# Redesigning a nanobody against a ribonuclease P protein

The target is the ribonuclease P protein component of a Deltaproteobacteria bacterium.

Target sequence: MGESKKKIPMDFPKERRIRLPGEFRRVMRGGTAFQAEDLLILARTNSKGMARLGISIRRKVCGAVCRNRLKRLIREAFRTEAGLRVLPLDVVVVVRRAGTHLGFREIRAALEAFRRNQEGKLCAG

Starting nanobody, numbered sequentially along the chain: QVQLVESGGGSVQAGGSLRLSCAASGYTSSILIMAWFRQAPGKGDERVAVILRRSGITNYADSVKGRFTISQDNAKNTVYLQMNSLKPEDTALYYCASIPSDNPTGYVDNWGQGTQVTVSS

In silico complex, binder last:
Amino acid sequence: MGESKKKIPMDFPKERRIRLPGEFRRVMRGGTAFQAEDLLILARTNSKGMARLGISIRRKVCGAVCRNRLKRLIREAFRTEAGLRVLPLDVVVVVRRAGTHLGFREIRAALEAFRRNQEGKLCAG
Amino acid sequence: QVQLVESGGGSVQAGGSLRLSCAASGYTSSILIMAWFRQAPGKGDERVAVILRRSGITNYADSVKGRFTISQDNAKNTVYLQMNSLKPEDTALYYCASIPSDNPTGYVDNWGQGTQVTVSS
Repeated sequence: MGESKKKIPMDFPKERRIRLPGEFRRVMRGGTAFQAEDLLILARTNSKGMARLGISIRRKVCGAVCRNRLKRLIREAFRTEAGLRVLPLDVVVVVRRAGTHLGFREIRAALEAFRRNQEGKLCAG
Repeated sequence: QVQLVESGGGSVQAGGSLRLSCAASGYTSSILIMAWFRQAPGKGDERVAVILRRSGITNYADSVKGRFTISQDNAKNTVYLQMNSLKPEDTALYYCASIPSDNPTGYVDNWGQGTQVTVSS
């Protein structure tokens, strides 16, 4: 009978959200854009040594309950995308439409695709 | 399942160097990240270094930046930790971990037994 292995969060213990409006605008205006599903993902390199998340969902996309659900799903998808979390990027996820199929799995897949795209750019000279 | 076996630990005087190895076997095609963690007496687990397997991008804990280097040989399914300028506070059990591409929880739940590193004054 083997011992149970403990679970350790993948995070570095640092700020995970873009907090200042100027930092948010810097990504929105100057970030590299990636389109996946009904999401637009913008990113710009940071000096924090880890990825930070911002979310933009305008009121016209859906009602408040729907917007809060999408924010929770995006935060959880970001938390669990270990490869993206170790990149030095400020990342803003923009929800353009709340389609009937935009759930955790779709958001997670979009973040994975985005990470792979960004890894190619960060490795290119 | 992925099995991880660490080696290269030992005792060294402060200022010395050691090179740790971690050999992965089993279902290694699923690995997204290889990482080194350490557990010192009276402390929790600390993530020391990570490497994204596909791109080779690395990240380090602040406490080891400039002194430790993670690297990989994907043909051998092995990652290394070169530890230079060792300090007594680096004394710990060092273990490697793998995180698969299909791990939506974000927790590390696969590690080897570890290799002891002891740095004396």

All structures and outcomes here are computed predictions, and no binding has been measured.

## 1. Val50Ile, Leu52Val, Ser55Asp, Tyr107Leu

In the nanobody's CDR2, Val50 and Leu52 rest on target Val86, and Ser55 hydrogen-bonds to target Glu119. In CDR3, Tyr107 lies along target Lys7, Ile8 and Pro9. Changing all four greatly reduces predicted binding relative to the starting design, which remains the parent.

No reliable pose emerges. Asp55 may repel target Glu119, but the changes cannot be judged separately.

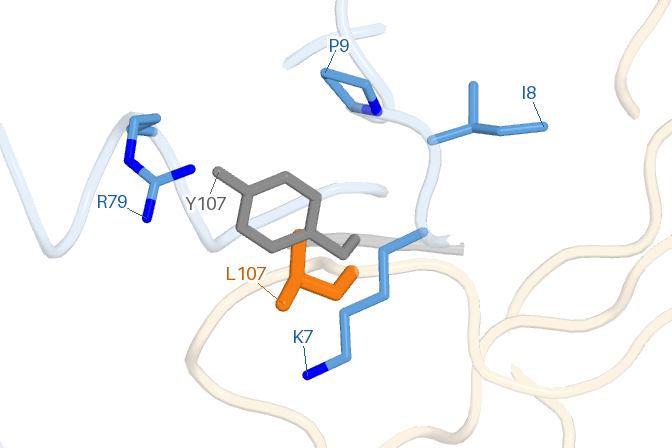
Tyr107Leu is overlaid on the parent's pose near target Lys7, Ile8, Pro9 and Arg79, with the old side chain gray, the new one orange and target residues blue. Each close-up shows one of several predicted models, with close polar atoms joined by dashes; the description keeps to bonds found in a majority of the models.

## 2. Ile33Leu, Arg54Ser, Ile99Ala, Pro104Thr

Ile33 in CDR1 touches target Ala82, and Arg54 sits near the like charge of target Arg116. In CDR3, Ile99 contacts target Met10, while Pro104 grazes target Thr80 and Arg108. Predicted binding is essentially unchanged, and the parent is kept.

Ser54 removes the charge conflict, and Leu33 reaches target Met10 as Ala99 lets go. Nanobody Leu32 and Trp111 also lose contacts, so gains and losses may cancel.

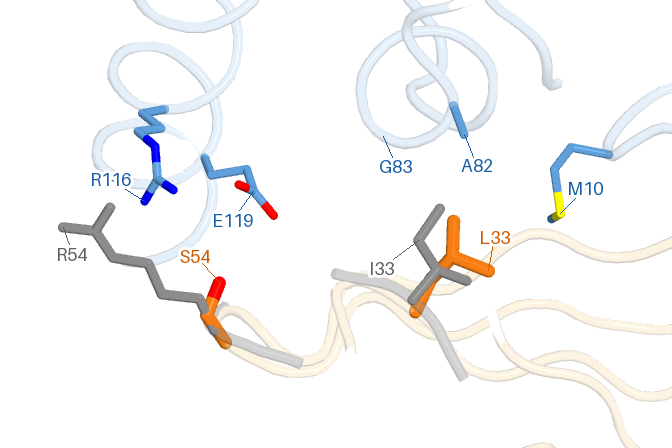
Ile33Leu and Arg54Ser are shown with target Met10, Ala82, Arg116 and Glu119.

## 3. Pro104Gln

Pro104, which only skims target Thr80 and Arg108, is now changed alone. The mutant outperforms the parent in silico and replaces it.

Gln104 adds a light touch on target Phe104, while framework Trp111 loses contacts. These differences hardly explain the gain; removing proline's rigid ring may let CDR3 settle more comfortably.

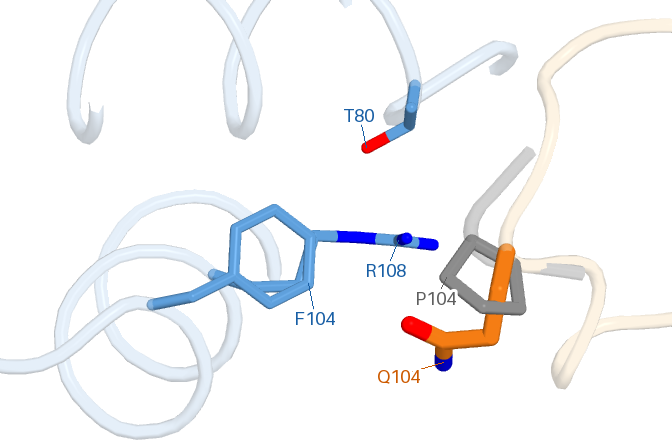
Pro104Gln is shown with target Thr80, Phe104 and Arg108.

## 4. Ile99Met

Ile99, against target Met10, gives way to a longer, unbranched side chain. The mutant performs about as well as the parent in silico and is not adopted.

Met99 reaches target Ala82 as well as Met10, and framework Arg47 gains hydrogen bonds to the target backbone. Either hydrophobic residue seems to serve here, and extra contacts need not bring a gain.

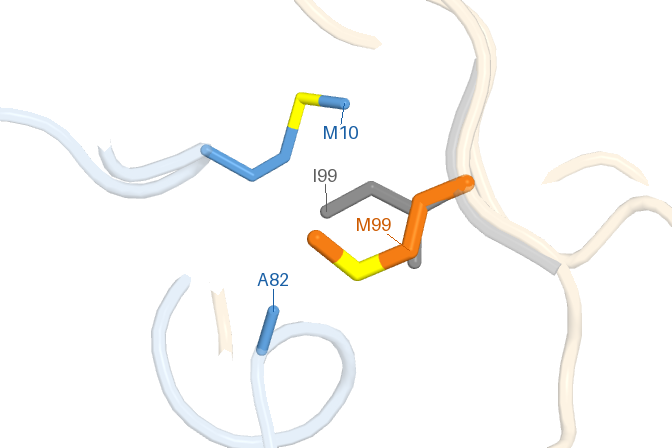
Ile99Met is shown with target Met10 and Ala82.

## 5. Arg54Ser, Ile57Met

Both changes fall in CDR2, where Arg54 lies near target Arg116 and Ile57 nestles among target Leu87, Glu119, Leu122 and Cys123. The result is a large predicted loss, so the parent stays.

Ser54 hydrogen-bonds to target Glu119, but Met57 shifts to target Leu87 and Pro88, leaving the helix that carries Leu122. In this background, that helix may be left too thinly covered.

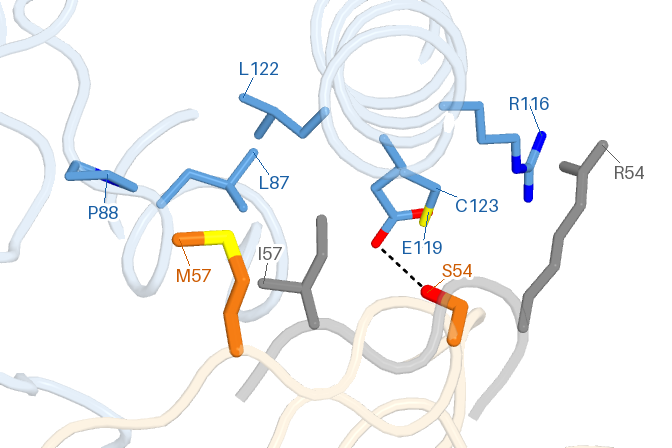
Ile57Met and Arg54Ser are shown with target Leu87, Pro88, Arg116, Glu119, Leu122 and Cys123.

## 6. Ser55Val, Ile99Met

Ser55 offers its hydroxyl to target Glu119, and Ile99 leans on target Met10. With both replaced, the mutant badly underperforms in silico and is dropped.

Its placement on the target is uncertain. Met99 alone was neutral, so suspicion falls on Val55 in this setting, where no neighbor may be able to replace the hydrogen bond.

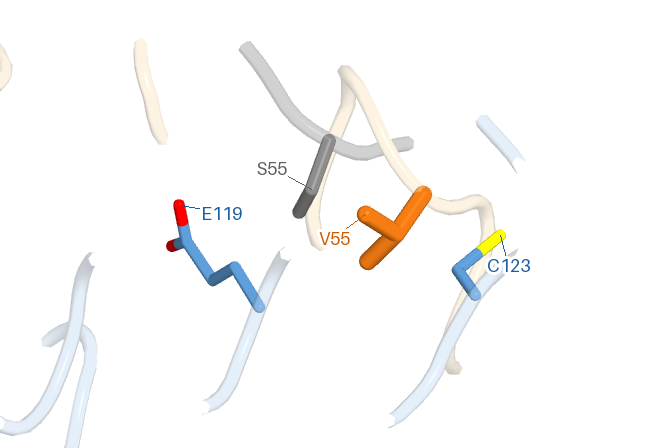
Ser55Val is shown with target Glu119 and Cys123.

## 7. Arg54Leu, Asn59Val, Asn103Asp, Gly106Asp

Arg54 neighbors target Arg116, and Asn59 in CDR2 hydrogen-bonds to the backbone of target Gly49 and Val86. In CDR3, the backbones of Asn103 and Gly106 bond to target Arg108 and Met10, respectively. Predicted binding falls sharply, and the parent is retained.

No dependable pose is found. Valine cannot reproduce the amide's bonds, and a side chain at 106 may crowd a close backbone pairing.

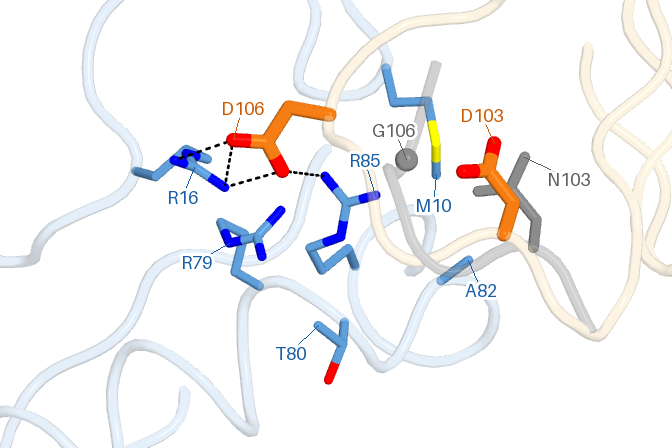
Gly106Asp and Asn103Asp are shown with target Met10, Arg16, Arg79, Thr80, Ala82 and Arg85.

## 8. Arg54Ser, Ile99Met, Pro100Asp, Gln104Leu

Arg54 faces target Arg116, Ile99 meets target Met10, Pro100 has no lasting target contact, and Gln104 brushes target Thr80, Phe104 and Arg108. Predicted binding is improved, and all four changes pass into the new parent.

Leu104 settles against target Arg105 and Arg108, probably using their hydrocarbon stems. Ser54 ends the charge conflict, Met99 adds target Ala82, and Asp100 makes no steady contact. No single change can be credited.

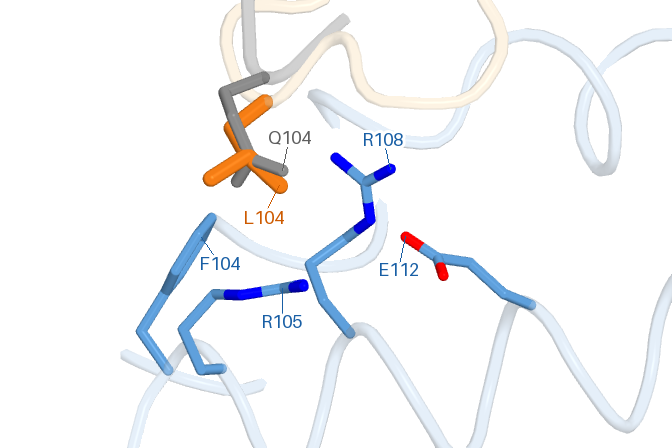
Gln104Leu is shown with target Phe104, Arg105, Arg108 and Glu112.

## 9. Leu52Lys, Ile57Gln, Asn59Ser, Met99Val

Leu52 and Ile57 cover target Gly83, Val86, Leu87, Glu119 and Leu122. Asn59 bonds to the target backbone, and Met99 spans target Met10 and Ala82. A large predicted loss follows, leaving the parent in place.

The complex is not modelled with confidence. Lysine and glutamine plausibly suit this mostly nonpolar patch poorly, since burying them costs hydration.

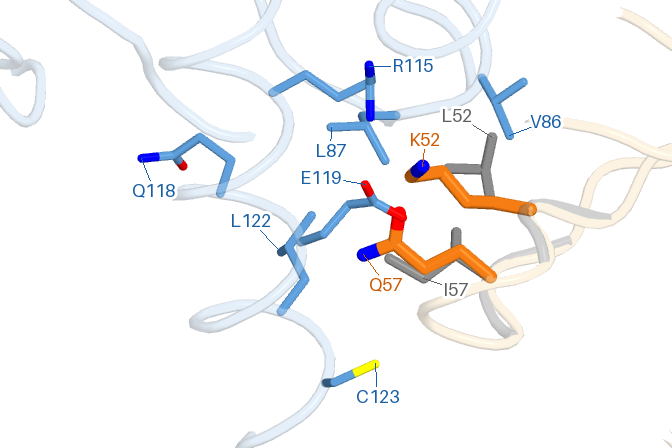
Leu52Lys and Ile57Gln are overlaid on the parent's pose near target Val86, Leu87, Glu119 and Leu122.

## 10. Ser55Thr, Asn103Gly, Thr105Asn, Tyr107Leu

Ser55 bonds to target Glu119. In CDR3, Asn103 bonds through its backbone to target Arg108, Thr105 grazes target Arg79 and Thr80, and Tyr107 covers target Lys7 to Pro9. The mutant falls far behind the parent in silico and is discarded.

There is no trustworthy pose to inspect. Glycine may loosen the loop, and leucine lacks tyrosine's broad face.

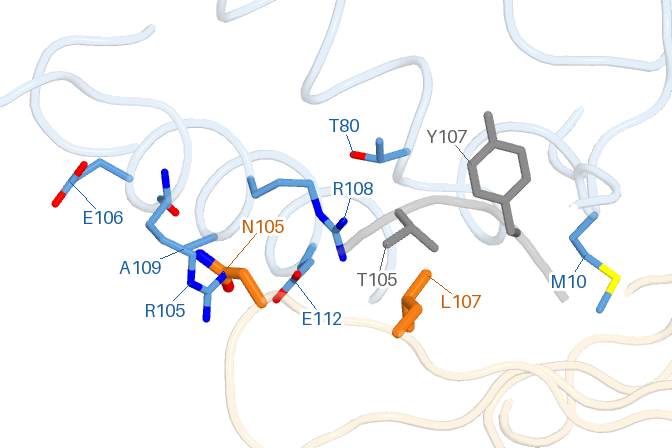
Tyr107Leu and Thr105Asn are overlaid on the parent's pose near target Met10, Thr80, Arg105 and Arg108.

## 11. Ser55Val, Ile57Met

Ser55 hydrogen-bonds to target Glu119, beside Ile57 on target Leu87, Glu119 and Leu122. Together the changes give a predicted gain, and this mutant becomes the parent.

Met57 again moves to target Leu87 and Pro88, but now Val55 covers target Glu119 and Leu122. Ser54, already present, can supply the hydrogen bond to that glutamate. Each change appeared earlier in a large predicted loss, which suggests that these neighbors depend on one another.

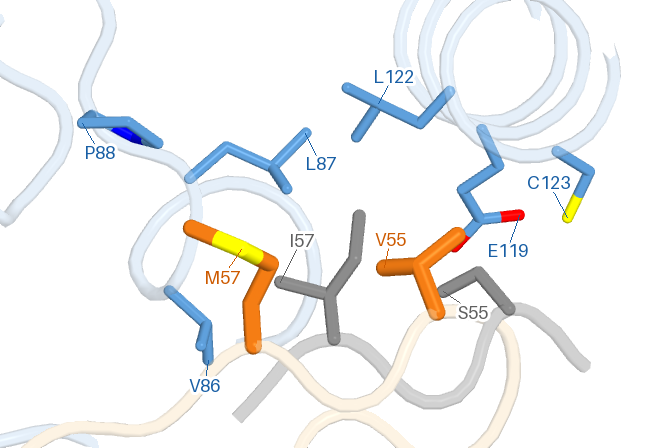
Ile57Met and Ser55Val are shown with target Leu87, Pro88, Glu119 and Leu122.

## 12. Leu32Asn

Leu32 in CDR1 lies against target Arg115 and is exchanged for a polar residue of similar size. Predicted binding is greatly reduced, so the parent keeps leucine.

Asn32 only skims target Gly83 and Arg115, and nanobody Ala35, Leu52 and Ser54 lose contacts too. The leucine probably supports the surrounding packing as well as touching the arginine.

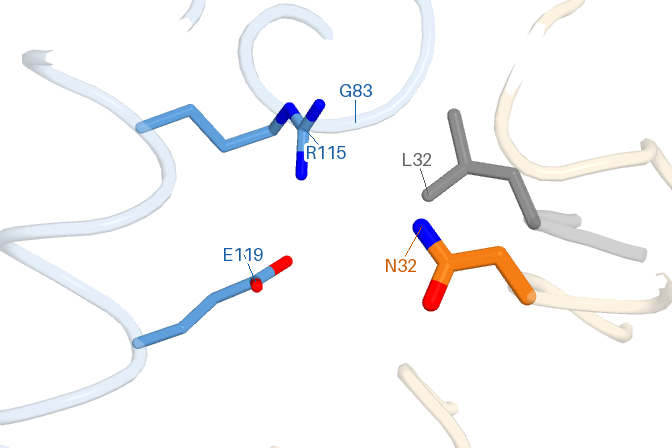
Leu32Asn is shown with target Gly83, Arg115 and Glu119.

## 13. Leu52Lys, Val108Ala

Leu52 sits on target Gly83, Val86 and Leu87. Val108 in CDR3 pairs its backbone with target Ile8 and rests its side chain on target Met10. The mutant underperforms by a wide margin in silico and is set aside.

No convincing pose results. A charge in the nonpolar patch and reduced cover for target Met10 could both contribute.

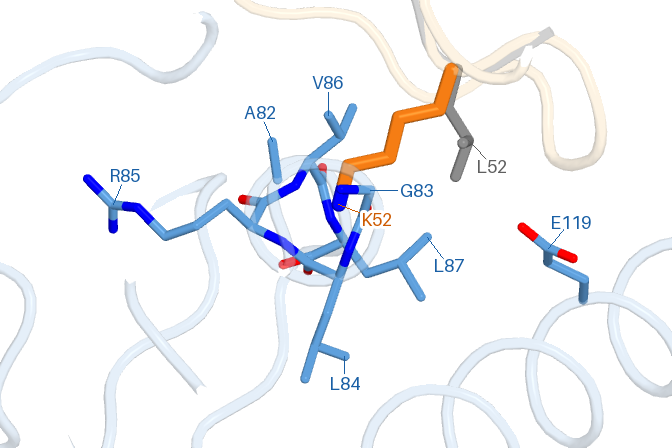
Leu52Lys is overlaid on the parent's pose near target Gly83, Val86, Leu87 and Glu119.

## 14. Met99Ile, Leu104Pro

Met99, on target Met10 and Ala82, and Leu104, on target Arg105 and Arg108, revert to their starting residues. The predicted loss is large, and the parent stands.

Ile99 keeps the same partners, whereas Pro104 makes only glancing contacts. Read alongside mutants 3 and 4, this points to proline as the likelier cause.

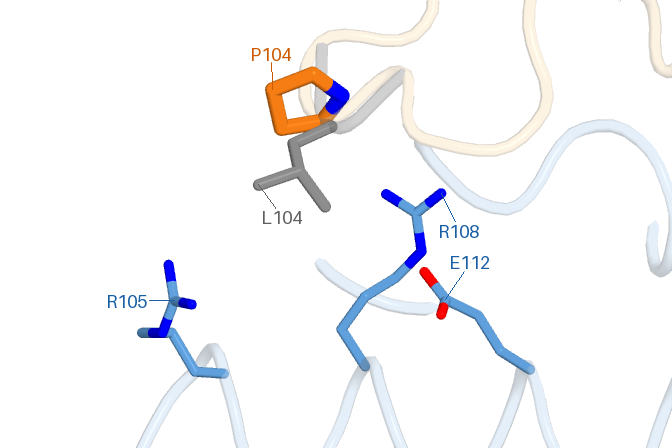
Leu104Pro is shown with target Arg105, Arg108 and Glu112.

## 15. Val50Leu, Ser54Asp, Ser98Ile, Leu104Asp

Val50 now touches target Phe12, and Ser54 bonds to target Glu119. In CDR3, Ser98 brushes target Met10 and Leu104 lies on target Arg105 and Arg108. Predicted binding drops steeply, and none of the changes is kept.

The pose is unresolved. Asp54 may repel target Glu119, and Asp104 trades away a nonpolar surface, although the arginines might seem to invite an acid.

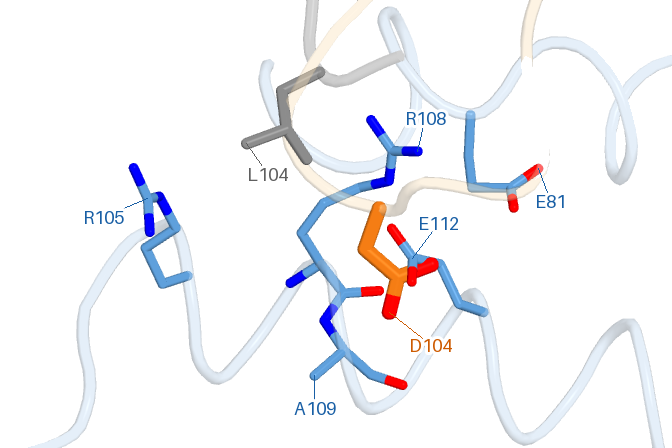
Leu104Asp is overlaid on the parent's pose near target Glu81, Arg105, Arg108 and Glu112.

## 16. Val50Phe, Asn59Ser, Ala97Gly, Thr105Lys

Val50 meets target Phe12, while Asn59 contacts target Phe12, Met50 and Val86 and bonds to the backbone of target Gly49. In CDR3, Ala97 grazes target Met10, and the Thr105 backbone bonds to target Arg79. The mutant strongly underperforms in silico, so the parent remains.

Phe50 switches to target Val86, and Ser59 retains only target Phe12. Gly97 and Lys105 preserve the old contacts, but nanobody Asp62 loses its salt bridge to target Lys14. The bulky ring and shortened polar side chain may unseat CDR2.

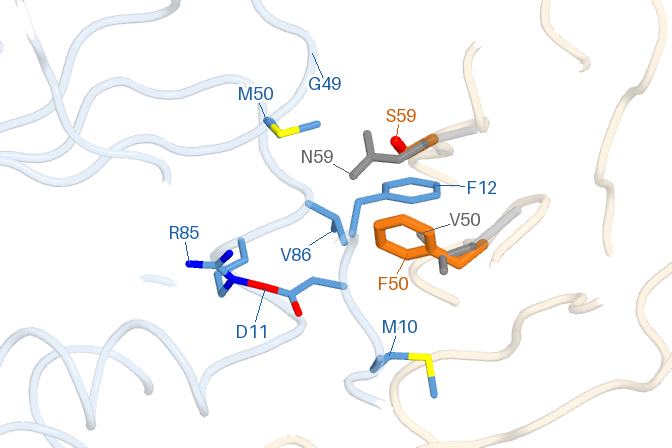
Asn59Ser and Val50Phe are shown with target Phe12, Gly49, Met50 and Val86.

## 17. Ser101Asp, Tyr107Met

Ser101 in CDR3 has no stable target contact, while Tyr107 extends over target Lys7, Ile8 and Pro9. Predicted binding is reduced, and the parent is retained.

Asp101 just reaches target Arg116, and Met107 loses target Lys7. The flat ring probably covers this segment better, though neither change is tested alone.

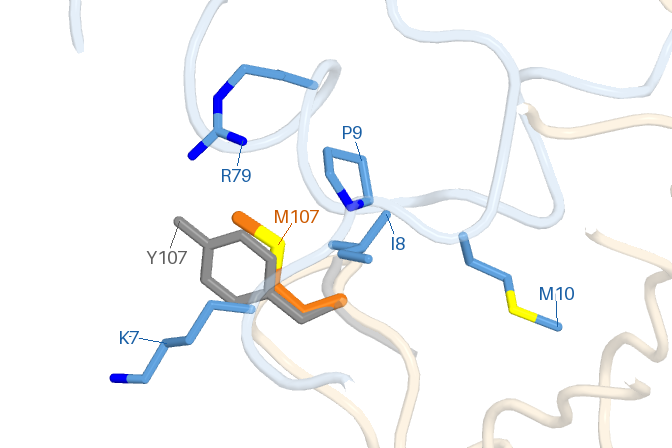
Tyr107Met is shown with target Lys7, Ile8, Pro9, Met10 and Arg79.

## The resulting design

Mutant 11 is the best design, with a confidently modelled interface and a large predicted gain over the start. It carries Arg54Ser, Ser55Val, Ile57Met, Ile99Met, Pro100Asp and Pro104Leu.

Final sequence: QVQLVESGGGSVQAGGSLRLSCAASGYTSSILIMAWFRQAPGKGDERVAVILRSVGMTNYADSVKGRFTISQDNAKNTVYLQMNSLKPEDTALYYCASMDSDNLTGYVDNWGQGTQVTVSS

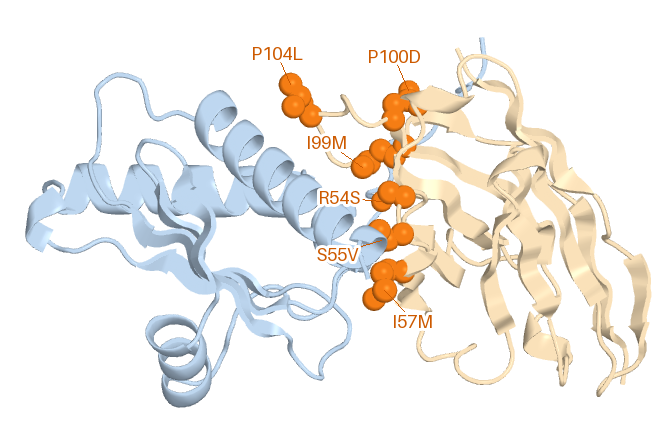
The final complex is shown with the target pale blue, the nanobody pale orange and the side chains that differ from the start as orange spheres.

## What the predictions favor

Along the target's N-terminal segment, the predictions favor keeping the backbone pairing of nanobody Gly106 and Val108, an aromatic ring at 107, and isoleucine or methionine at 99 against target Met10. Nanobody Arg47 bonds to this segment's backbone, while Asp45 and Asp62 pair with target Lys6 and Lys14, though none of these was varied.

Around target Val86, Leu87 and Leu122, they favor nonpolar residues: nanobody Val50, Leu52, and Val55 together with Met57. Nanobody Ser54 and Asn59 supply hydrogen bonds to target Glu119 and the Gly49 backbone. Against the target's arginines, leucine is favored at nanobody positions 32 and 104.

The clearest things to avoid are asparagine at 32 and proline at 104. Lysine at 52, acids facing target Glu119 and bulk at 50 or 106 also look unfavorable, but appear only alongside other changes. Positions 54, 55 and 57 are best designed as a group.